The starting design was an antibody Fv modelled against a fungal malate dehydrogenase sequence. Residues are numbered sequentially along each chain, not by an antibody scheme.

Target: MVKAVVAGASGGIGQPLSLLLKNSPLIDELALYDVVNTPGVAADLSHISSRAKISGHLPANDGAKAAFKDADIIVIPAGIPRNGDLLPMQRAPL

Starting Fv: VH: QVQLVQSGAEVKKPGASVKVSCKASGYTSPIDLIHWVRQAPGQGLEWMGYIVTGADYSKYNEKFKGKATMTSDTSASTAYMELSSLRSDDTAVYYCARRGLALSGFAYWGQGTTVTVSS VL: DIVMTQSPSTLSASVGDRVTITCKASQSIYKLLAWYQQKPGKAPKLLISDASTLQSGVPSRFSGSGSGTEFTLTISSLQPDDFATYFCQQAHFTRTTFGQGTKLEIK

Folding the sequences together gives this model.
Amino acid sequence: MVKAVVAGASGGIGQPLSLLLKNSPLIDELALYDVVNTPGVAADLSHISSRAKISGHLPANDGAKAAFKDADIIVIPAGIPRNGDLLPMQRAPL
Amino acid sequence: QVQLVQSGAEVKKPGASVKVSCKASGYTSPIDLIHWVRQAPGQGLEWMGYIVTGADYSKYNEKFKGKATMTSDTSASTAYMELSSLRSDDTAVYYCARRGLALSGFAYWGQGTTVTVSS
Amino acid sequence: DIVMTQSPSTLSASVGDRVTITCKASQSIYKLLAWYQQKPGKAPKLLISDASTLQSGVPSRFSGSGSGTEFTLTISSLQPDDFATYFCQQAHFTRTTFGQGTKLEIK
Repeated sequence: MVKAVVAGASGGIGQPLSLLLKNSPLIDELALYDVVNTPGVAADLSHISSRAKISGHLPANDGAKAAFKDADIIVIPAGIPRNGDLLPMQRAPL
Repeated sequence: QVQLVQSGAEVKKPGASVKVSCKASGYTSPIDLIHWVRQAPGQGLEWMGYIVTGADYSKYNEKFKGKATMTSDTSASTAYMELSSLRSDDTAVYYCARRGLALSGFAYWGQGTTVTVSS
Repeated sequence: DIVMTQSPSTLSASVGDRVTITCKASQSIYKLLAWYQQKPGKAPKLLISDASTLQSGVPSRFSGSGSGTEFTLTISSLQPDDFATYFCQQAHFTRTTFGQGTKLEIK
């Protein structure tokens, strides 16, 4: 059983990343965490017929604990540097 | 460049507490994951746990529950680890570390904070 | 916990030698393994991630291979700068563990 978590899942990088992980045959559970919108993102992605069971989490009601508990993989998108040559945090290779 | 800079060396007596800081710079992230690793003199590396900054969640190696408390101040880009009820076998170098782009490995390490506990 | 066992514990070698350090995991970790070099008084330095991916700035004489439960770090032609202690690490973020280390000494 492999649980993956996307923290910052409702952001511009987090949503595409969540889609990619939802489609992975290697993941059994996908938890999305952010300060807004993750239940809606999870609901949209739940329509994808794939192995991973998806859930959306917010800070309320111990949502961080619910999201991160028993996680095997935690992926956190990085911010974009103002004047750097760094790209946003790349998706963890699987 | 991504850097983790830790607080300076500490000498403590048994029973005291110590709080080690780890300041991150060279990137911006509202949520981040900082690991803590210890190395006793002449020994290997031992994972202590991590904190997800910005999400108020920590996971501890069971060995260090009750000994270590991890906190963070996101506005200062700083993670903290407090060790309580110090004993001589808590003498070690304590590192903070962060994953890079790959799934495995800590690409970024603090310089280490030596904590010495002696009577 | 996943136990990581390195061999040998100490390795004596000469400049120019090909050396191999082995790391075994107590259960499959796929390719989620990292290798580090550590010199006295310094933080560990990441050499290889994901079993075989060489980190930027690491000399090409270093290579990693393996998957599942057996992994190797190879230095194709040992240089004076390579005498150090080497650690492997299984990289499941929730319960990462390190091997006990291999000290590489000059013969």

The heavy chain sat on a mostly hydrophobic patch. In CDR-H1, Ile31 lay against target Ala7 and Ile76, and Leu33 against target Ile74 and Ile76. In CDR-H2, Tyr50 met target Ile74, while Val52, Ala55 and Tyr57 gathered around target Phe68. Heavy Leu103 reached target Ala92 and Pro93, and light Thr94 hydrogen-bonded to the backbone of target Ala71.

All structures and binding outcomes here are predictions, with no measurements behind them. Each step was compared with the parent, meaning the best design up to that point.

## Step 1: heavy L33Y+V52M

Versus the parent, heavy L33Y+V52M was predicted to be a far weaker binder. Both swaps enlarged side chains already touching the target, at its Ile74, Ile76 and Phe68. Crowding is plausible, but no reliable pose emerged, and neither swap can be blamed alone.

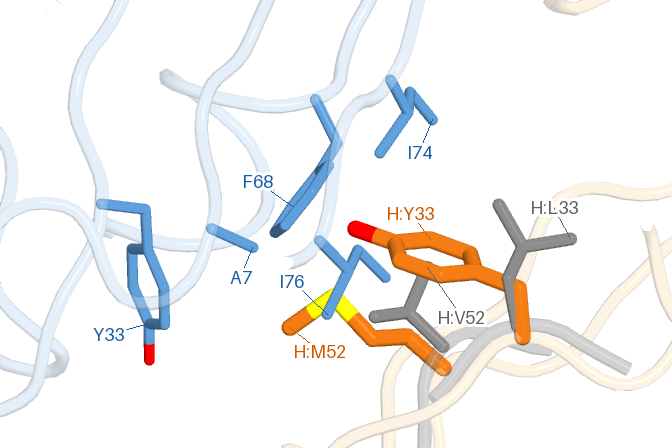
Heavy L33Y+V52M laid onto the parent's pose near target Phe68, Ile74 and Ile76, with old side chains gray, new ones orange and target residues blue. Only one of the repeated predictions is pictured each time, with dashes for its possible hydrogen bonds; some don't hold up in repeat predictions, and the text doesn't count them.

## Step 2: heavy D32N

After heavy D32N, the Fv was expected to hold the target more loosely than the parent did. Heavy Asp32 had only grazed target Ile76, and the variant could not be placed with confidence, so the contacts did not explain the cost of removing this charge.

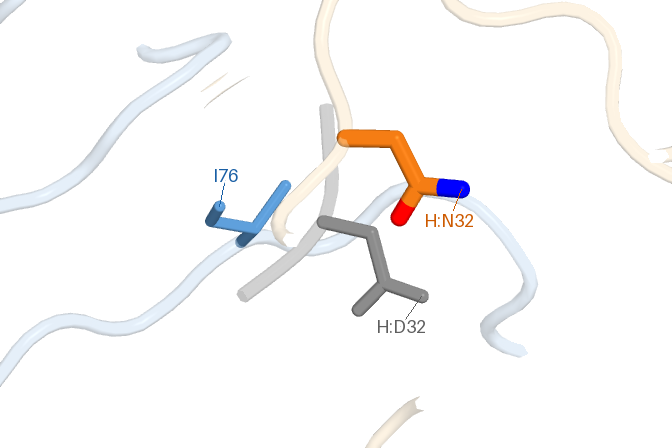
Heavy D32N beside target Ile76.

## Step 3: heavy L33F

Heavy L33F lowered predicted affinity relative to the parent. The leucine had rested on target Ile74 and Ile76, whereas the phenylalanine variant had no dependable pose. Both residues are hydrophobic, which suggests that size or shape mattered here.

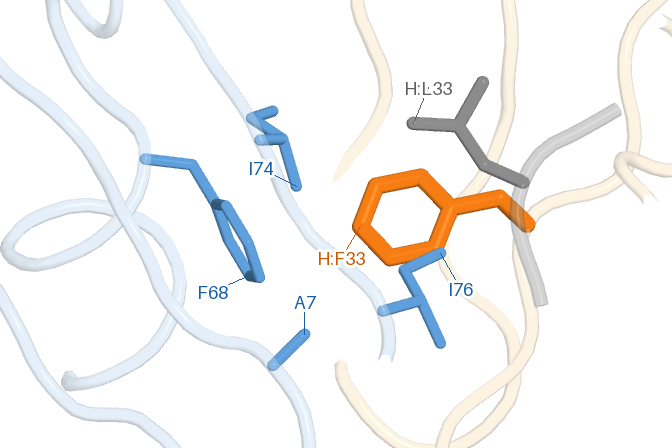
Heavy L33F among target Ala7, Phe68, Ile74 and Ile76.

## Step 4: heavy L33F+V52I

Heavy L33F+V52I was computed to be a weaker binder than the parent. Adding a carbon to heavy Val52, next to target Phe68, did not rescue the phenylalanine. The pose was again uncertain, and the isoleucine's own effect stayed unknown.

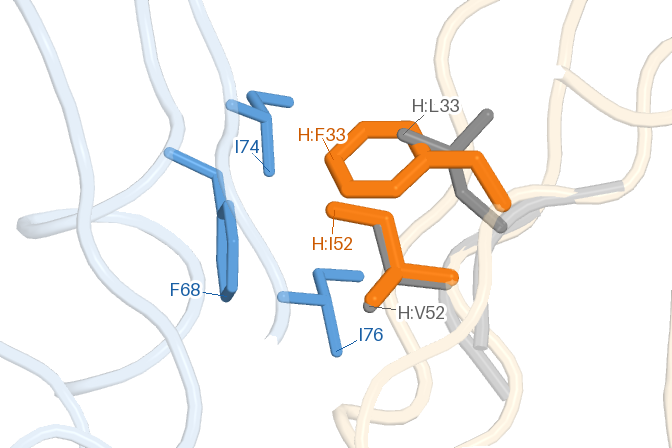
Heavy L33F+V52I laid onto the parent's pose, with target Phe68, Ile74 and Ile76.

## Step 5: light L32Y

After light L32Y, the modelled grip was far tighter, and this variant became the parent. The CDR-L1 leucine had made no lasting contact, while tyrosine brushed target Ala92, Pro93 and Leu94.

The Fv also shifted. Light Tyr30 gained target Leu26, light Phe93 gained target Ile73, and heavy Tyr57 traded target Ala64 for Lys69. Heavy Leu103 left target Ala92, and light Thr94 lost its bond to target Ala71. The benefit may have come more from this reseating than from the ring's own faint contacts.

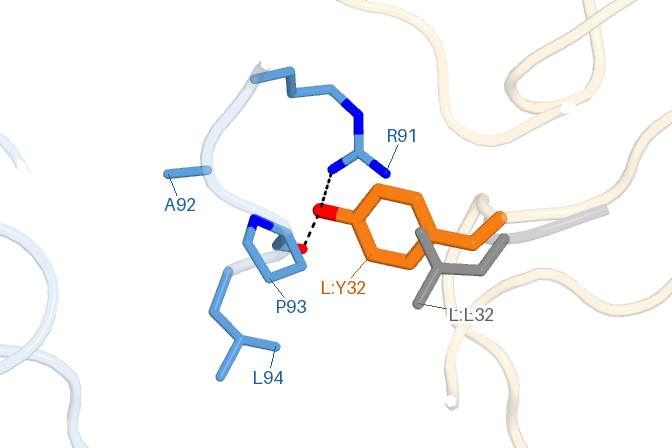
Light L32Y near target Ala92, Pro93 and Leu94, with the old binder laid onto the new pose.

## Step 6: heavy A102V + light Y32N

Heavy A102V + light Y32N roughly matched the parent in predicted affinity and was not kept. Heavy Ala102 had skimmed target Arg91, and light Tyr32 the target's last three residues; neither replacement made steady contact. Tyrosine was evidently dispensable in this pairing, though the contacts did not show why.

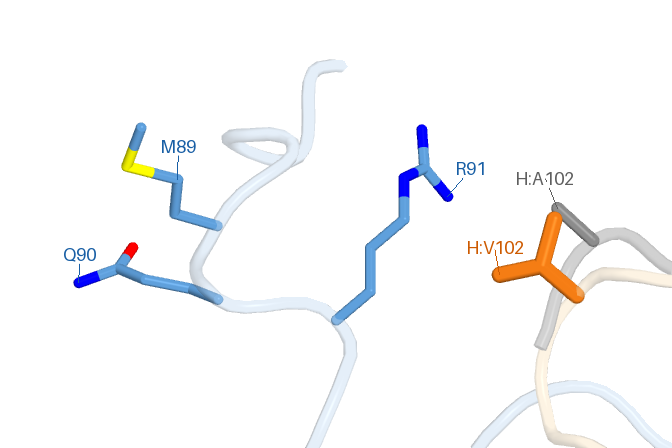
Heavy A102V near target Met89, Gln90 and Arg91.

## Step 7: heavy Y27Q + light Y32V

Against the parent, heavy Y27Q + light Y32V was the weaker binder in the prediction. Heavy Gln27 picked up glancing contacts with target Gly79, Ile80 and Pro81, but light Val32 lacked the tyrosine's touch on the target's tail. The pose moved and light Phe93 came off target Ile73, possibly undoing part of the earlier reseating.

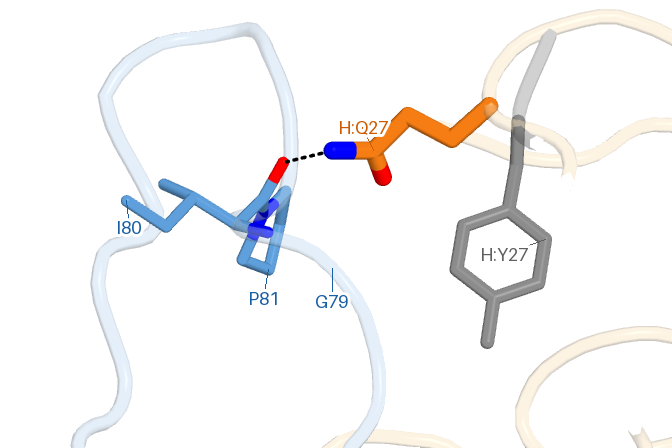
Heavy Y27Q near target Gly79, Ile80 and Pro81, with the old binder laid onto the new pose.

## Step 8: heavy V52A+G100A

With heavy V52A+G100A, the Fv was predicted to hold on more loosely than the parent. Heavy Ala52 still met target Phe68, and heavy position 100 had no stable contact either way. Alanine may have covered the ring less well, or losing glycine may have strained CDR-H3.

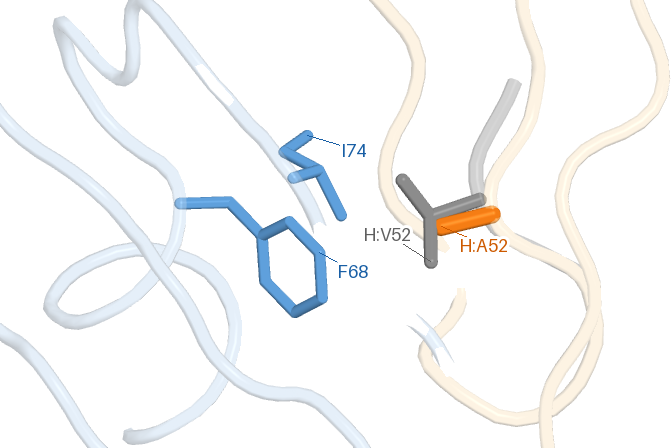
Heavy V52A beside target Phe68 and Ile74.

## Step 9: heavy S104N + light H92M

Heavy S104N + light H92M left computed affinity about level, so the parent stayed. Unlike the serine, heavy Asn104 lay against target Arg91 and hydrogen-bonded to it. Light Met92 kept the histidine's marginal contact with target Ile73 and also grazed Arg91. Light Tyr30 lost target Leu26, however, perhaps cancelling those gains.

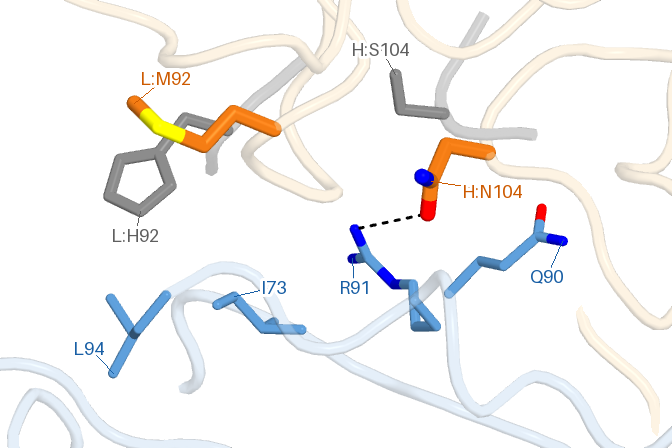
Light H92M and heavy S104N near target Ile73 and Arg91.

## Step 10: heavy Y27D+T28W

Heavy Y27D+T28W was modelled as about as good a binder as the parent, and was not carried forward. Neither original residue had engaged the target steadily. Heavy Asp27 just reached target Arg82, and heavy Trp28 found no regular partner. A new hydrogen bond from light Tyr32 to the backbone of target Ala92 brought no evident net benefit.

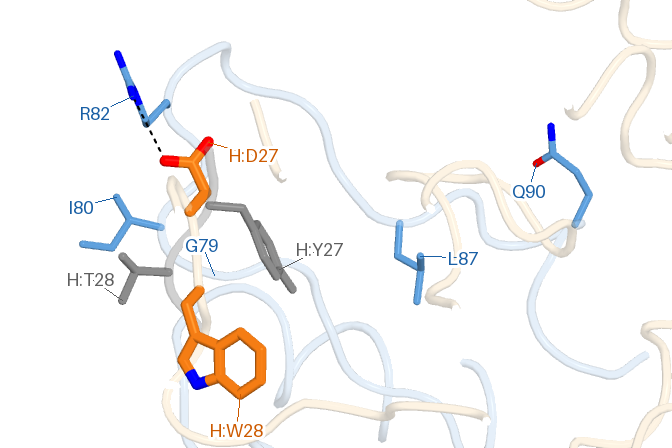
Heavy Y27D+T28W with target Gly79, Ile80 and Arg82.

## Step 11: heavy A55V + light H92L

After heavy A55V + light H92L, the predicted hold was tighter, and both swaps entered the parent. Heavy Ala55 had touched target Tyr33 and Phe68; in a shifted pose, valine kept both and added target Ala64. Light Leu92, like the histidine, only skimmed target Ile73. Fuller hydrophobic packing by valine is a reasonable explanation, but neither swap was tested alone.

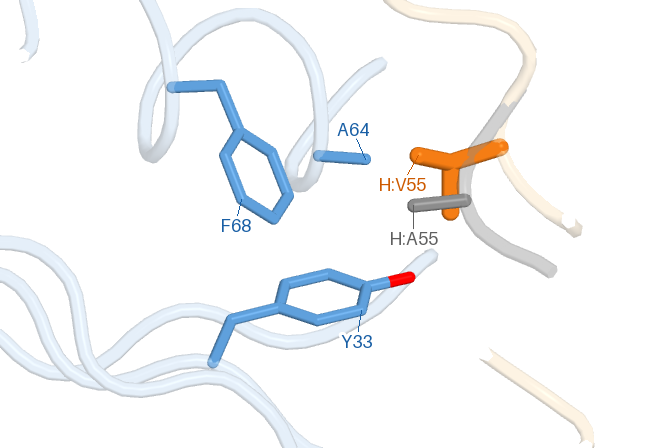
Heavy A55V among target Tyr33, Ala64 and Phe68.

## Step 12: light Y32H+L92K

Light Y32H+L92K reduced expected affinity relative to the parent. By now light Tyr32 lay on target Pro93 and Leu94 and hydrogen-bonded to the Pro93 backbone; histidine retained only the Leu94 contact. Light Lys92 brought a charge near hydrophobic target Ile73, and light Tyr30 lost target Leu26 as the pose moved. Either swap could have contributed.

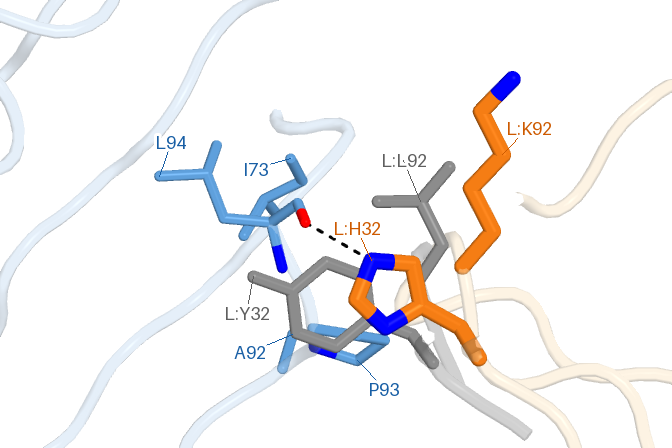
Light Y32H+L92K with target Ile73, Pro93 and Leu94.

## Step 13: light F93I+T94N

Compared with the parent, light F93I+T94N was predicted to be much the weaker binder. Light Phe93 had covered target Asp72 and Ile73, but isoleucine reached only Asp72. Light Asn94 kept the backbone-to-backbone bond with target Asp72 but lost threonine's bond to the target Ile74 backbone.

In the altered pose, heavy Tyr57 bonded to the backbone of target Asp70, and light Tyr32 switched its bond from target Pro93 to Gln90. These apparently could not replace the lost CDR-L3 contacts.

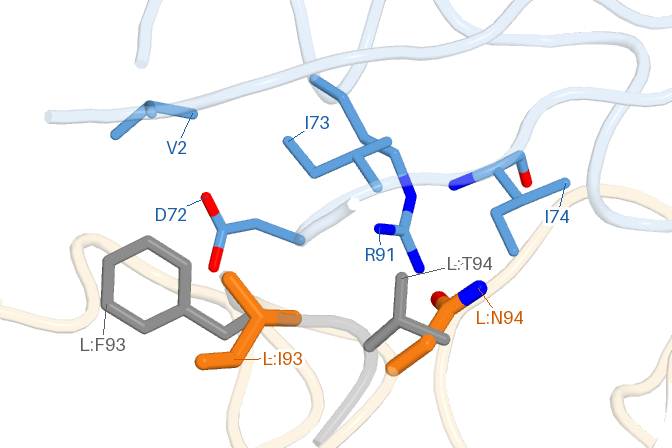
Light F93I+T94N along target Asp72, Ile73 and Ile74.

## Step 14: heavy D32N

With heavy D32N on the current parent, the computed hold was about as tight as before, and the swap was not adopted. Asparagine grazed target Ile76 as aspartate had, while heavy Leu33 regained packing against that residue. The contrast with step 2 suggests that this swap's effect depended on the surrounding design.

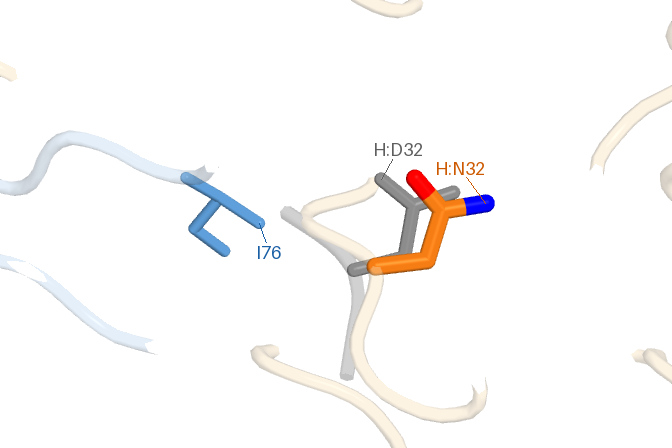
Heavy D32N next to target Ile76.

## Step 15: heavy D32N+A102I

Heavy D32N+A102I raised predicted affinity over the parent, and both swaps were kept. Heavy Ala102 had lacked any steady contact, whereas isoleucine nestled against target Leu17, Val75 and Gln90, with a backbone hydrogen bond to Gln90. Heavy Leu33, heavy Leu103 and light Leu92 gained packing on target Ile76, Val75 and Ile73 respectively, although light Tyr32 lost its bond to target Pro93.

Heavy Asn32 still only brushed target Ile76. Since D32N alone had been neutral, the gain pointed to A102I, probably because it reached hydrophobic surface that alanine could not.

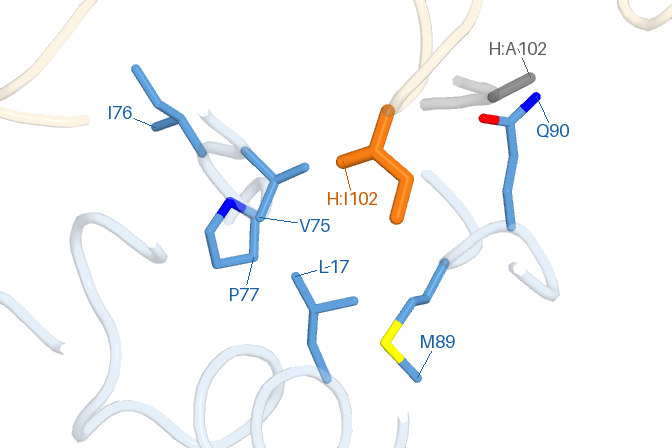
Heavy A102I among target Leu17, Val75 and Gln90.

## The best design and what the target wants

The step 15 variant was the best overall, predicted to bind far better than the start. It carried heavy D32N+A55V+A102I and light L32Y+H92L.

Final Fv: VH: QVQLVQSGAEVKKPGASVKVSCKASGYTSPINLIHWVRQAPGQGLEWMGYIVTGVDYSKYNEKFKGKATMTSDTSASTAYMELSSLRSDDTAVYYCARRGLILSGFAYWGQGTTVTVSS VL: DIVMTQSPSTLSASVGDRVTITCKASQSIYKYLAWYQQKPGKAPKLLISDASTLQSGVPSRFSGSGSGTEFTLTISSLQPDDFATYFCQQALFTRTTFGQGTKLEIK

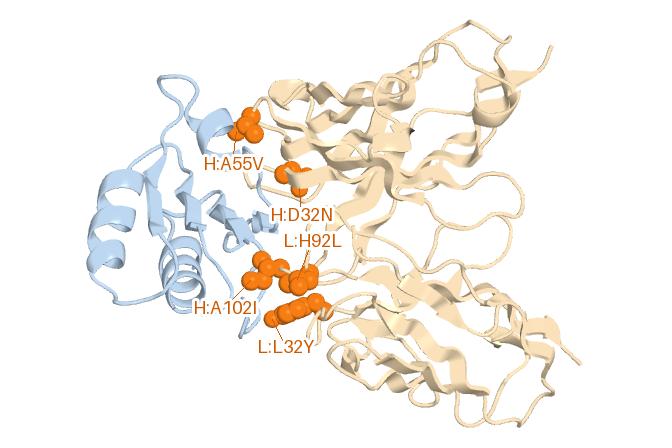
The final complex, with the target pale blue, the binder pale orange and side chains that differ from the start as orange spheres.

The predictions favored well-fitted hydrophobic side chains around target Phe68 and the stretch from Ile73 to Ile76. On the heavy chain, that meant aliphatic Ile31, Leu33, Val52, Val55, Ile102 and Leu103, supported by aromatic Tyr50 and Tyr57. On the light chain, they favored Tyr30 on target Leu26, Tyr32 by target Leu94, Leu92 and Phe93 on target Ile73, and a small polar Thr94 bonding to the target backbone.

They argued against aromatic rings at heavy 33. From paired swaps only, they also cautioned against shrinking heavy Val52, putting lysine at light 92, and especially replacing light Phe93 and Thr94 together. Variants that added peripheral polar contacts at heavy 27 or 104 earned no predicted advantage.